# Interface mutations in a minibinder against a DUF6455 protein

The target is a DUF6455 domain-containing protein from Roseobacteraceae.

Target sequence: MAHDLRDSARHFWMTRSVARVMGLNLSNEMRRGRLEPDGYARMVASCQGCALVEACQSWLGDQTDVSAAPPPGCRIGAQLGRLKRLH

Starting binder sequence: QTIYEKDLKNFKKFYKALEKISKKYKGAILFVFEPDGDIVVIYPDGTLSPYMIESFEKVLKKLSKYDTKIFKQNDDGDFEEISVEELYKLN

Predicted starting complex, target first:
Amino acid sequence: MAHDLRDSARHFWMTRSVARVMGLNLSNEMRRGRLEPDGYARMVASCQGCALVEACQSWLGDQTDVSAAPPPGCRIGAQLGRLKRLH
Amino acid sequence: QTIYEKDLKNFKKFYKALEKISKKYKGAILFVFEPDGDIVVIYPDGTLSPYMIESFEKVLKKLSKYDTKIFKQNDDGDFEEISVEELYKLN
């Protein structure tokens, strides 16, 4: 169905938002060679399969400062944590 | 929650643009985001691949077998169609 594009777009933005709340700019991670474009795409795909979307959205809305940690149970949390440690 | 609130506002503009484009267009869609310089390709099968703007030549080569439209985010956060020639001028 034509609406599959919109699910991809939503989860792309959620992935990007979680990273930004953790203080990560994924475009810069790609520029610096720490993140491959395929790795970014795989994180988005993992987010699409996630059962905790509402919990993730609630967590995002609660963060007033940069978070040191990903949302609880986040499927891409380990990947984001690794990027944060490489800084 | 200012980080997510601002990001959500920009998401709504992106989502609205994608919905409008995809109703009438079935080729590949390339979005250019400001100010981060992200690009995102959405293929006809719904697959989404993010890239940095600096990779646009490699991305265009990947898209050579598709009919492709390119949209750039303007200062208001809305998206405007641009040509390949205009994309080269951005970089």
């Amino acid at each position: 169905m034509a609406h599959d594009l919109r699910d991809s777009a939503r989860h792309f933005w959620m992935t990007r938002s979680v990273a930004r709340v953790m203080g990560l700019n994924l475009s810069n991670e790609m520029r610096r060679g720490r993140l491959e474009p395929d790795g970014y795409a795989r994180m988005v795909a993992s987010c699409q399969g996630c059962a905790l979307v509402e919990a993730c959205q609630s967590w995002l809305g609660d963060q007033t400062d940069v978070s040191a940690a990903p949302p609880p149970g986040c499927r891409i949390g380990a990947q984001l944590g690794r990027l944060k440690r490489l800084h | 929650q200012t980080i997510y609130e601002k990001d959500l506002k920009n998401f709504k503009k992106f989502y609205k643009a994608l919905e409008k484009i995809s109703k009438k267009y079935k080729g590949a869609i390339l979005f250019v985001f400001e100010p981060d310089g992200d690009i995102v390709v959405i293929y006809p099968d719904g697959t989404l691949s993010p890239y940095m703007i600096e990779s646009f030549e490699k991305v265009l080569k990947k898209l050579s077998k598709y009919d492709t439209k390119i949209f750039k985010q303007n200062d208001d956060g809305d998206f405007e169609e641009i040509s390949v020639e205009e994309l080269y001028k951005l970089n």

All structures and changes in binding described here are computed, not measured.

## Trial 1: p.Leu48Met

Our model estimates that p.Leu48Met leaves binding about unchanged. In the binder's third strand, leucine packs against target Ser8 and Phe12, whereas methionine touches Ser8 and Ala9. Binder Phe11 also reaches Ala9, perhaps helping to offset polar contacts lost elsewhere. The starting design remains the baseline, which only an improved variant replaces.

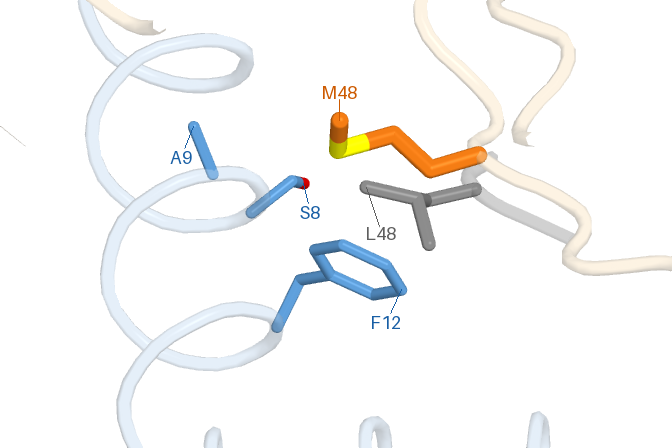
Mutation p.Leu48Met, with the old side chain gray, the new one orange and target Ser8, Ala9 and Phe12 blue. Each close-up shows one of several predicted models, with close polar atoms joined by dashes; only those that persist from model to model count as bonds in the text.

## Trial 2: p.Leu48Ser

With p.Leu48Ser applied, predicted binding is reduced. Serine hydrogen-bonds to target Ser8 but gives up leucine's packing. Since methionine also leaves target Phe12 and is tolerated, the likely cost is the loss of nonpolar bulk in general.

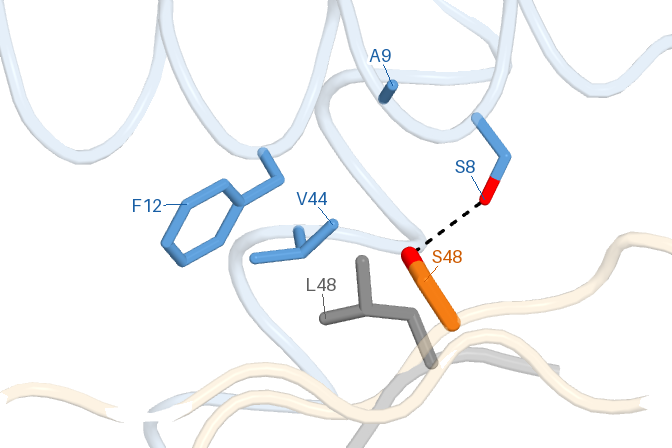
Mutation p.Leu48Ser beside target Ser8, Ala9, Phe12 and Val44.

## Trial 3: p.Asp38Glu and p.Ser49Gln

In the variant combining p.Asp38Glu and p.Ser49Gln, the binder's modelled hold is stronger. Glu38, in the second strand, keeps aspartate's salt bridge to target Arg16 and hydrogen bond to Ser27, while extending to Phe12 and Tyr40. In the third strand, Gln49 hydrogen-bonds to the backbone of target Pro37, where serine has no steady partner. This trial cannot separate their contributions, and both enter the baseline.

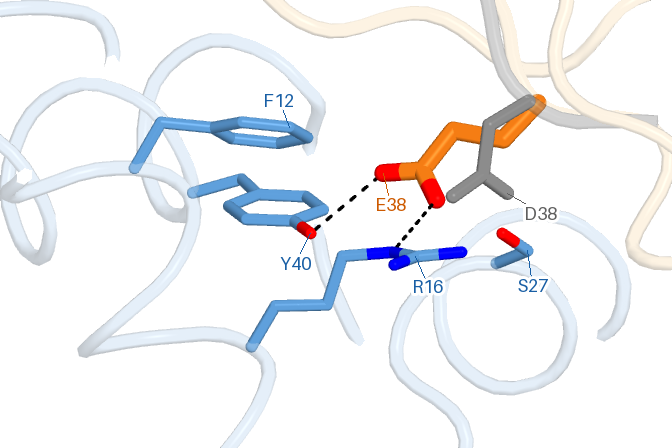
Mutation p.Asp38Glu among target Phe12, Arg16, Ser27 and Tyr40.

## Trial 4: p.Asn10Val

Our model estimates that p.Asn10Val boosts binding. Both residues lie against target Trp13 from the binder's first helix, but nonpolar valine plausibly suits the indole ring better than a polar amide does. The mutation is carried forward.

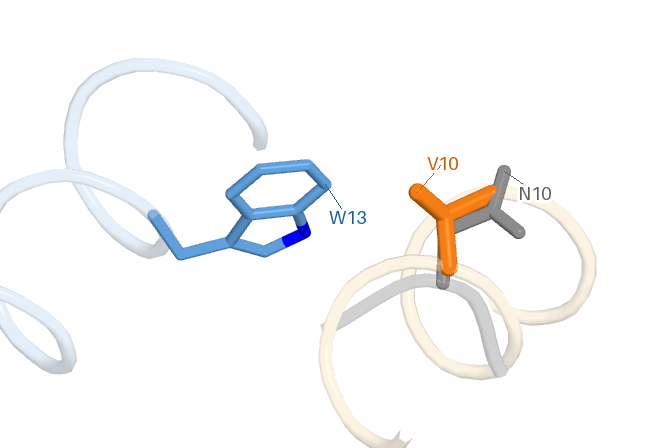
Mutation p.Asn10Val beside target Trp13.

## Trial 5: p.Tyr15Leu

With p.Tyr15Leu applied, binding is expected to fall. This first-helix position still touches target Arg6, but binder Glu19 stops packing there and binder Gly46 loses its backbone hydrogen bond to target Ser8. A flat aromatic ring may support the arginine better than branched leucine.

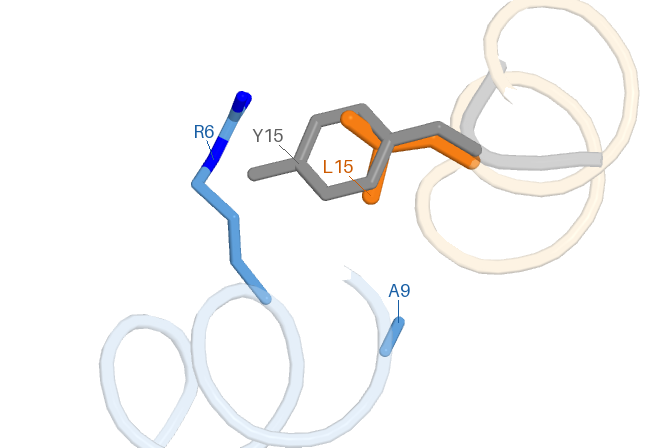
Mutation p.Tyr15Leu near target Arg6 and Ala9.

## Trial 6: p.Val10Ile and p.Leu48Met

In the variant carrying p.Val10Ile and p.Leu48Met, the computed hold is weaker. Ile10 retains contact with target Trp13, and Met48 again exchanges target Phe12 for Ala9, while binder Phe14, Glu19 and Glu38 lose some packing. Methionine's earlier neutrality casts suspicion on isoleucine, although the baseline has since changed.

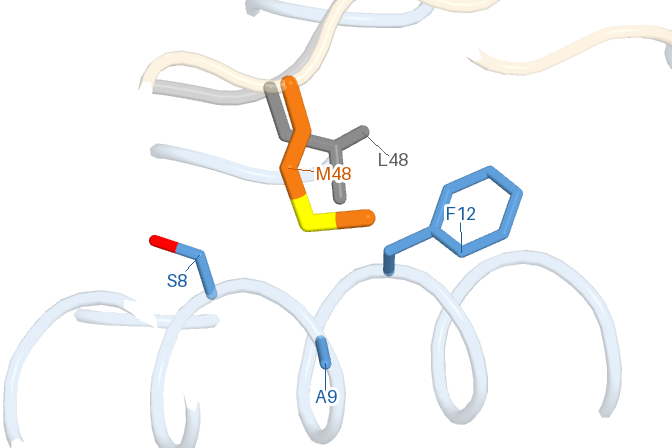
Mutation p.Leu48Met near target Ser8, Ala9 and Phe12.

## Trial 7: p.Glu54Arg

Our model estimates that p.Glu54Arg diminishes binding. Glu54, in a binder loop, rests against target Arg31 and forms a salt bridge with it. Arginine only grazes target Met30 and Arg31, probably because like charges now face each other.

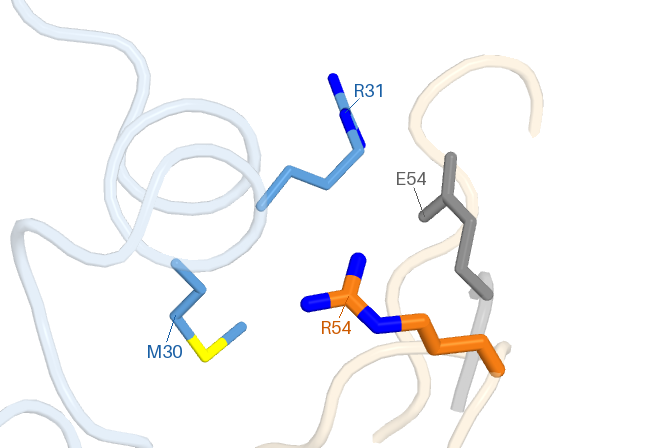
Mutation p.Glu54Arg beside target Met30 and Arg31.

## Trial 8: p.Glu54Trp

With p.Glu54Trp applied, predicted binding is reduced. Tryptophan preserves packing against target Arg31 but cannot pair with its charge, and binder Asp7 and Asp36 lose their salt bridges to target Arg16. Bulk appears to be no substitute for the acid.

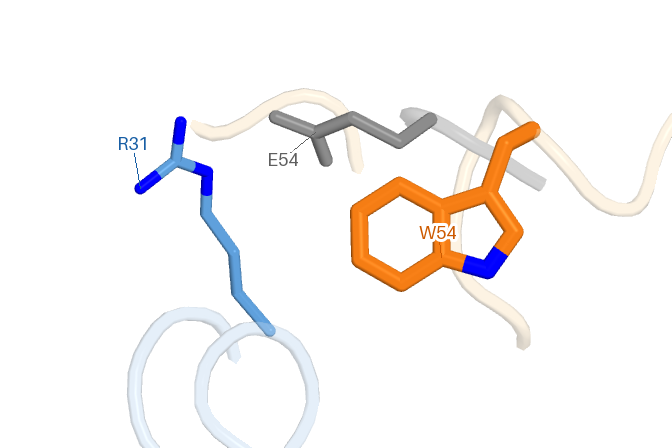
Mutation p.Glu54Trp beside target Arg31.

## Trial 9: p.Phe11Ile and p.Leu18Tyr

In the variant with p.Phe11Ile and p.Leu18Tyr, the modelled hold is far weaker. Both lie in the first helix. Ile11 keeps target Trp13 but loses Arg10, while Tyr18 shifts from target Leu5 to Arg6 and Ala9. Binder Ile42 also leaves Leu5, so uncovering this hydrophobic residue may contribute.

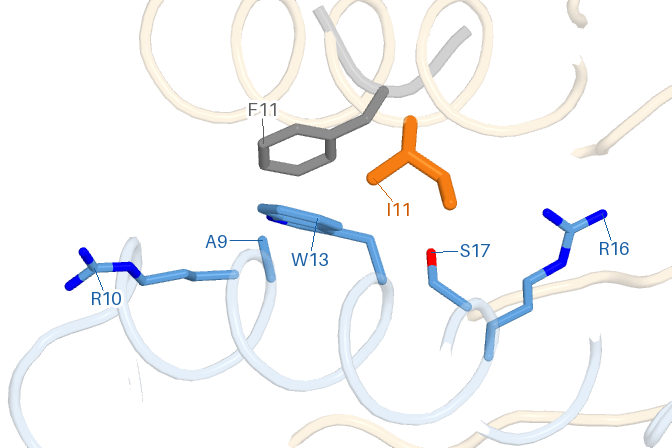
Mutation p.Phe11Ile with target Ala9, Arg10, Trp13, Arg16 and Ser17.

## Trial 10: p.Phe11Ile

Our model estimates that p.Phe11Ile alone diminishes binding. Contact with target Arg10 again disappears, suggesting that isoleucine cannot span Arg10 and Trp13 as the ring does. The decline is smaller than in trial 9, implying that p.Leu18Tyr adds to the penalty there.

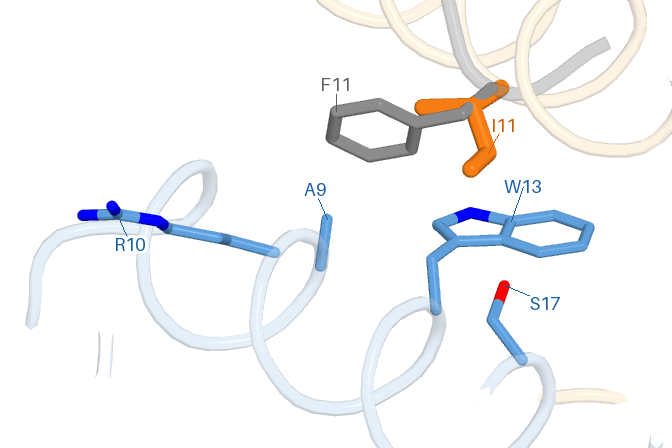
Mutation p.Phe11Ile near target Ala9, Arg10, Trp13 and Ser17.

## Trial 11: p.Asp7Glu and p.Asp36Ala

With p.Asp7Glu and p.Asp36Ala applied, binding is expected to weaken. In the first helix, Glu7 loses aspartate's side-chain hydrogen bonds to target Trp13 and Ser17, but pairs with Arg20 as well as Arg16. Binder loop residue 36 gives up its salt bridges to both arginines, which alanine scarcely reaches. That loss is a plausible cause, though neither mutation is isolated.

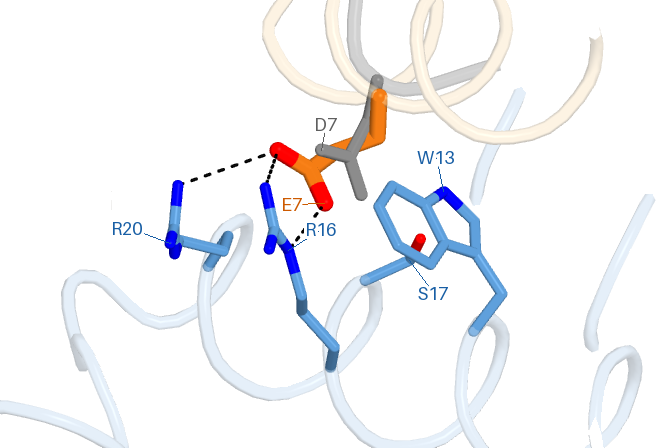
Mutation p.Asp7Glu among target Trp13, Arg16, Ser17 and Arg20.

## Trial 12: p.Glu54Asp

In the p.Glu54Asp variant, the computed hold is weaker. The salt bridge to target Arg31 survives, but the packing against it is lost, as is the backbone hydrogen bond between binder Gly37 and Arg31. Taken with trials 7 and 8, this suggests that the site needs both glutamate's charge and its length.

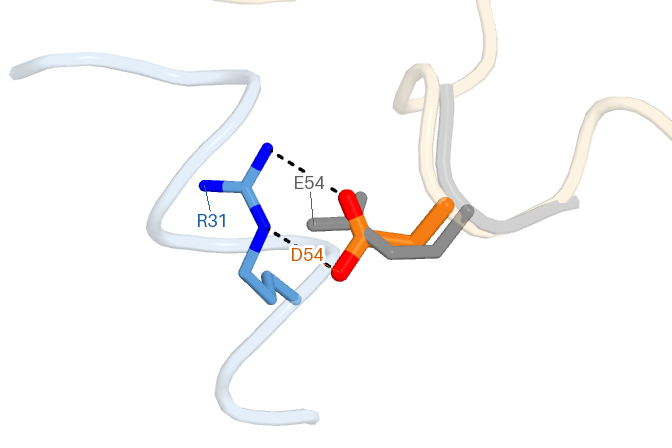
Mutation p.Glu54Asp beside target Arg31.

## Trial 13: p.Ser22Phe

Our model estimates that p.Ser22Phe diminishes binding. Serine, in the first helix, only brushes target Leu5, whereas phenylalanine packs against it. Binder Glu19 loses its packing against target Arg6, but the contacts do not clearly explain the decline.

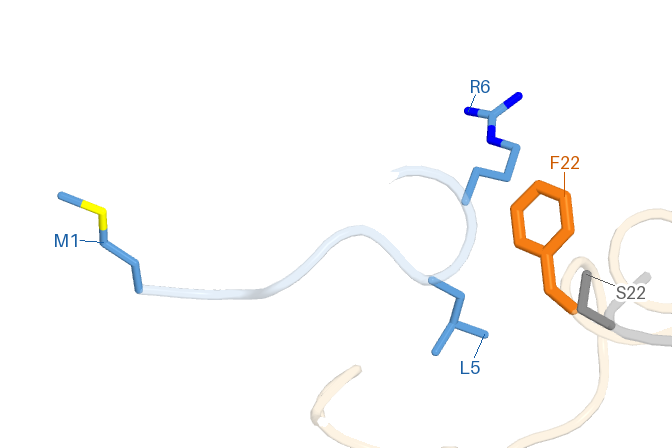
Mutation p.Ser22Phe near target Met1, Leu5 and Arg6.

## Trial 14: p.Val10Tyr

With p.Val10Tyr applied, predicted binding is reduced. Tyrosine still meets target Trp13, but binder Ile3 loses contact with target Arg20. The larger side chain may disturb how the helix sits, which would also fit trial 6.

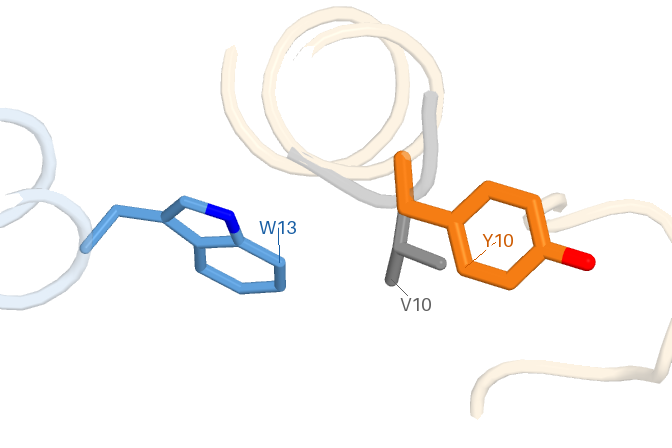
Mutation p.Val10Tyr beside target Trp13.

## Trial 15: p.Glu38Asp

In the p.Glu38Asp variant, the modelled hold is essentially unchanged. Aspartate loses target Phe12 and Tyr40 but keeps the bonds to Arg16 and Ser27, which appear sufficient. This reversion points to Gln49 as the likelier source of the gain in trial 3. The baseline retains Glu38.

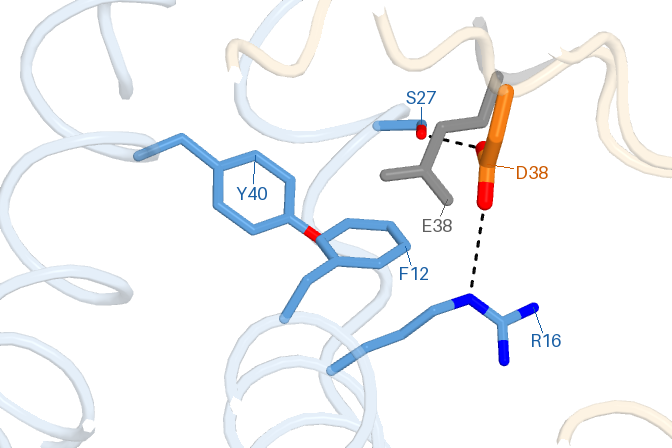
Mutation p.Glu38Asp among target Phe12, Arg16, Ser27 and Tyr40.

## Trial 16: p.Asp7Leu

Our model estimates that p.Asp7Leu boosts binding. Leucine keeps the backbone hydrogen bond to target Trp13 and packs against Ser17 and Arg20, giving up aspartate's side-chain hydrogen bonds, Trp13 packing and Arg16 salt bridge. Those polar bonds may not repay the cost of stripping water from a carboxylate, especially with binder Asp36 and Glu38 already engaging Arg16. Leu7 joins the baseline.

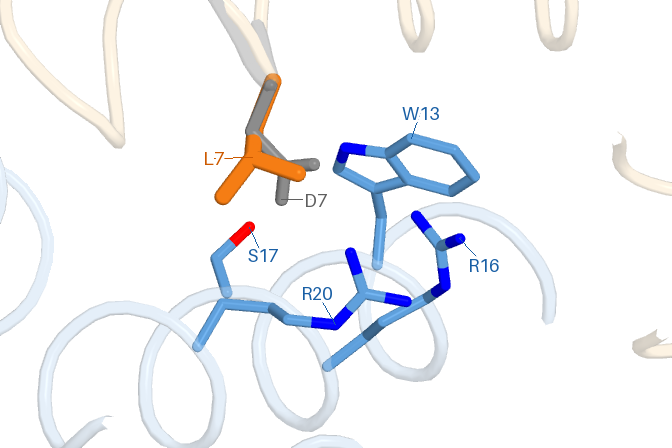
Mutation p.Asp7Leu among target Trp13, Arg16, Ser17 and Arg20.

## Trial 17: p.Val40Tyr

With p.Val40Tyr applied, predicted binding is sharply reduced. This second-strand position keeps its contact with target Phe12 and gains a hydrogen bond to Arg16. However, binder Phe33 parts from Phe12, and binder Glu38 loses its hydrogen bond to the target's own Tyr40. The large ring probably crowds a site that valine fits.

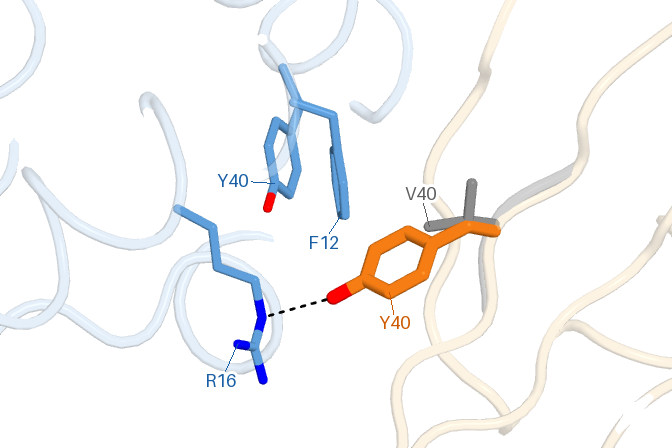
Binder mutation p.Val40Tyr near target Phe12, Arg16 and Tyr40.

## Trial 18: p.Asp45Tyr and p.Leu48Phe

In the variant with p.Asp45Tyr and p.Leu48Phe, the computed hold is far weaker. In the baseline, loop residue Asp45 hardly reaches target Asp4, while Leu48 lies against target Ser8 and Phe12. The variant cannot be placed reliably on the target, so its contacts are unknown and neither mutation can be singled out.

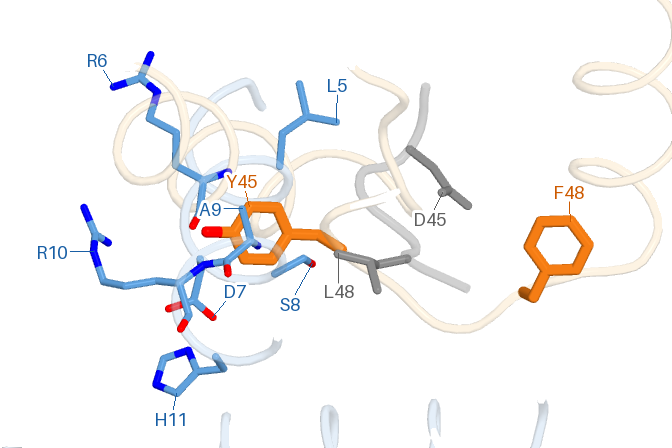
Mutations p.Leu48Phe and p.Asp45Tyr laid onto the baseline's pose, with target residues Leu5 through His11.

## The final design and the target's preferences

The best design carries p.Asp7Leu, p.Asn10Val, p.Asp38Glu and p.Ser49Gln. Its interface is confidently modelled, and its predicted binding is far better than that of the starting design.

Final binder sequence: QTIYEKLLKVFKKFYKALEKISKKYKGAILFVFEPDGEIVVIYPDGTLQPYMIESFEKVLKKLSKYDTKIFKQNDDGDFEEISVEELYKLN

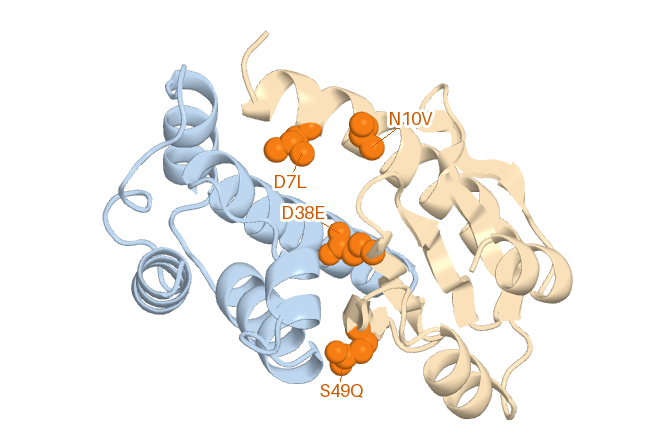
The final complex, with the target pale blue, the binder pale orange and side chains that differ from the start as orange spheres.

The predictions favor a largely nonpolar face on the binder's first helix: leucine at 7 against target Ser17 and Arg20, compact valine at 10 against Trp13, and aromatic rings at 11 and 15 against Trp13, Arg10 and Arg6. Leucine at 18, covering target Leu5, is probably worth keeping. Around target Phe12, they favor small valine at binder position 40 and leucine or methionine at 48. Glutamine at 49 appears useful for reaching the target backbone.

Acids are favored at selected sites: glutamate at 54 for target Arg31, either acid at 38 for Arg16, and probably aspartate at 36 for Arg16 and Arg20. The predictions argue against aromatic bulk at binder positions 10, 22 and 40, a small polar residue at 48, and shortening, neutralizing or reversing the charged side chain at 54.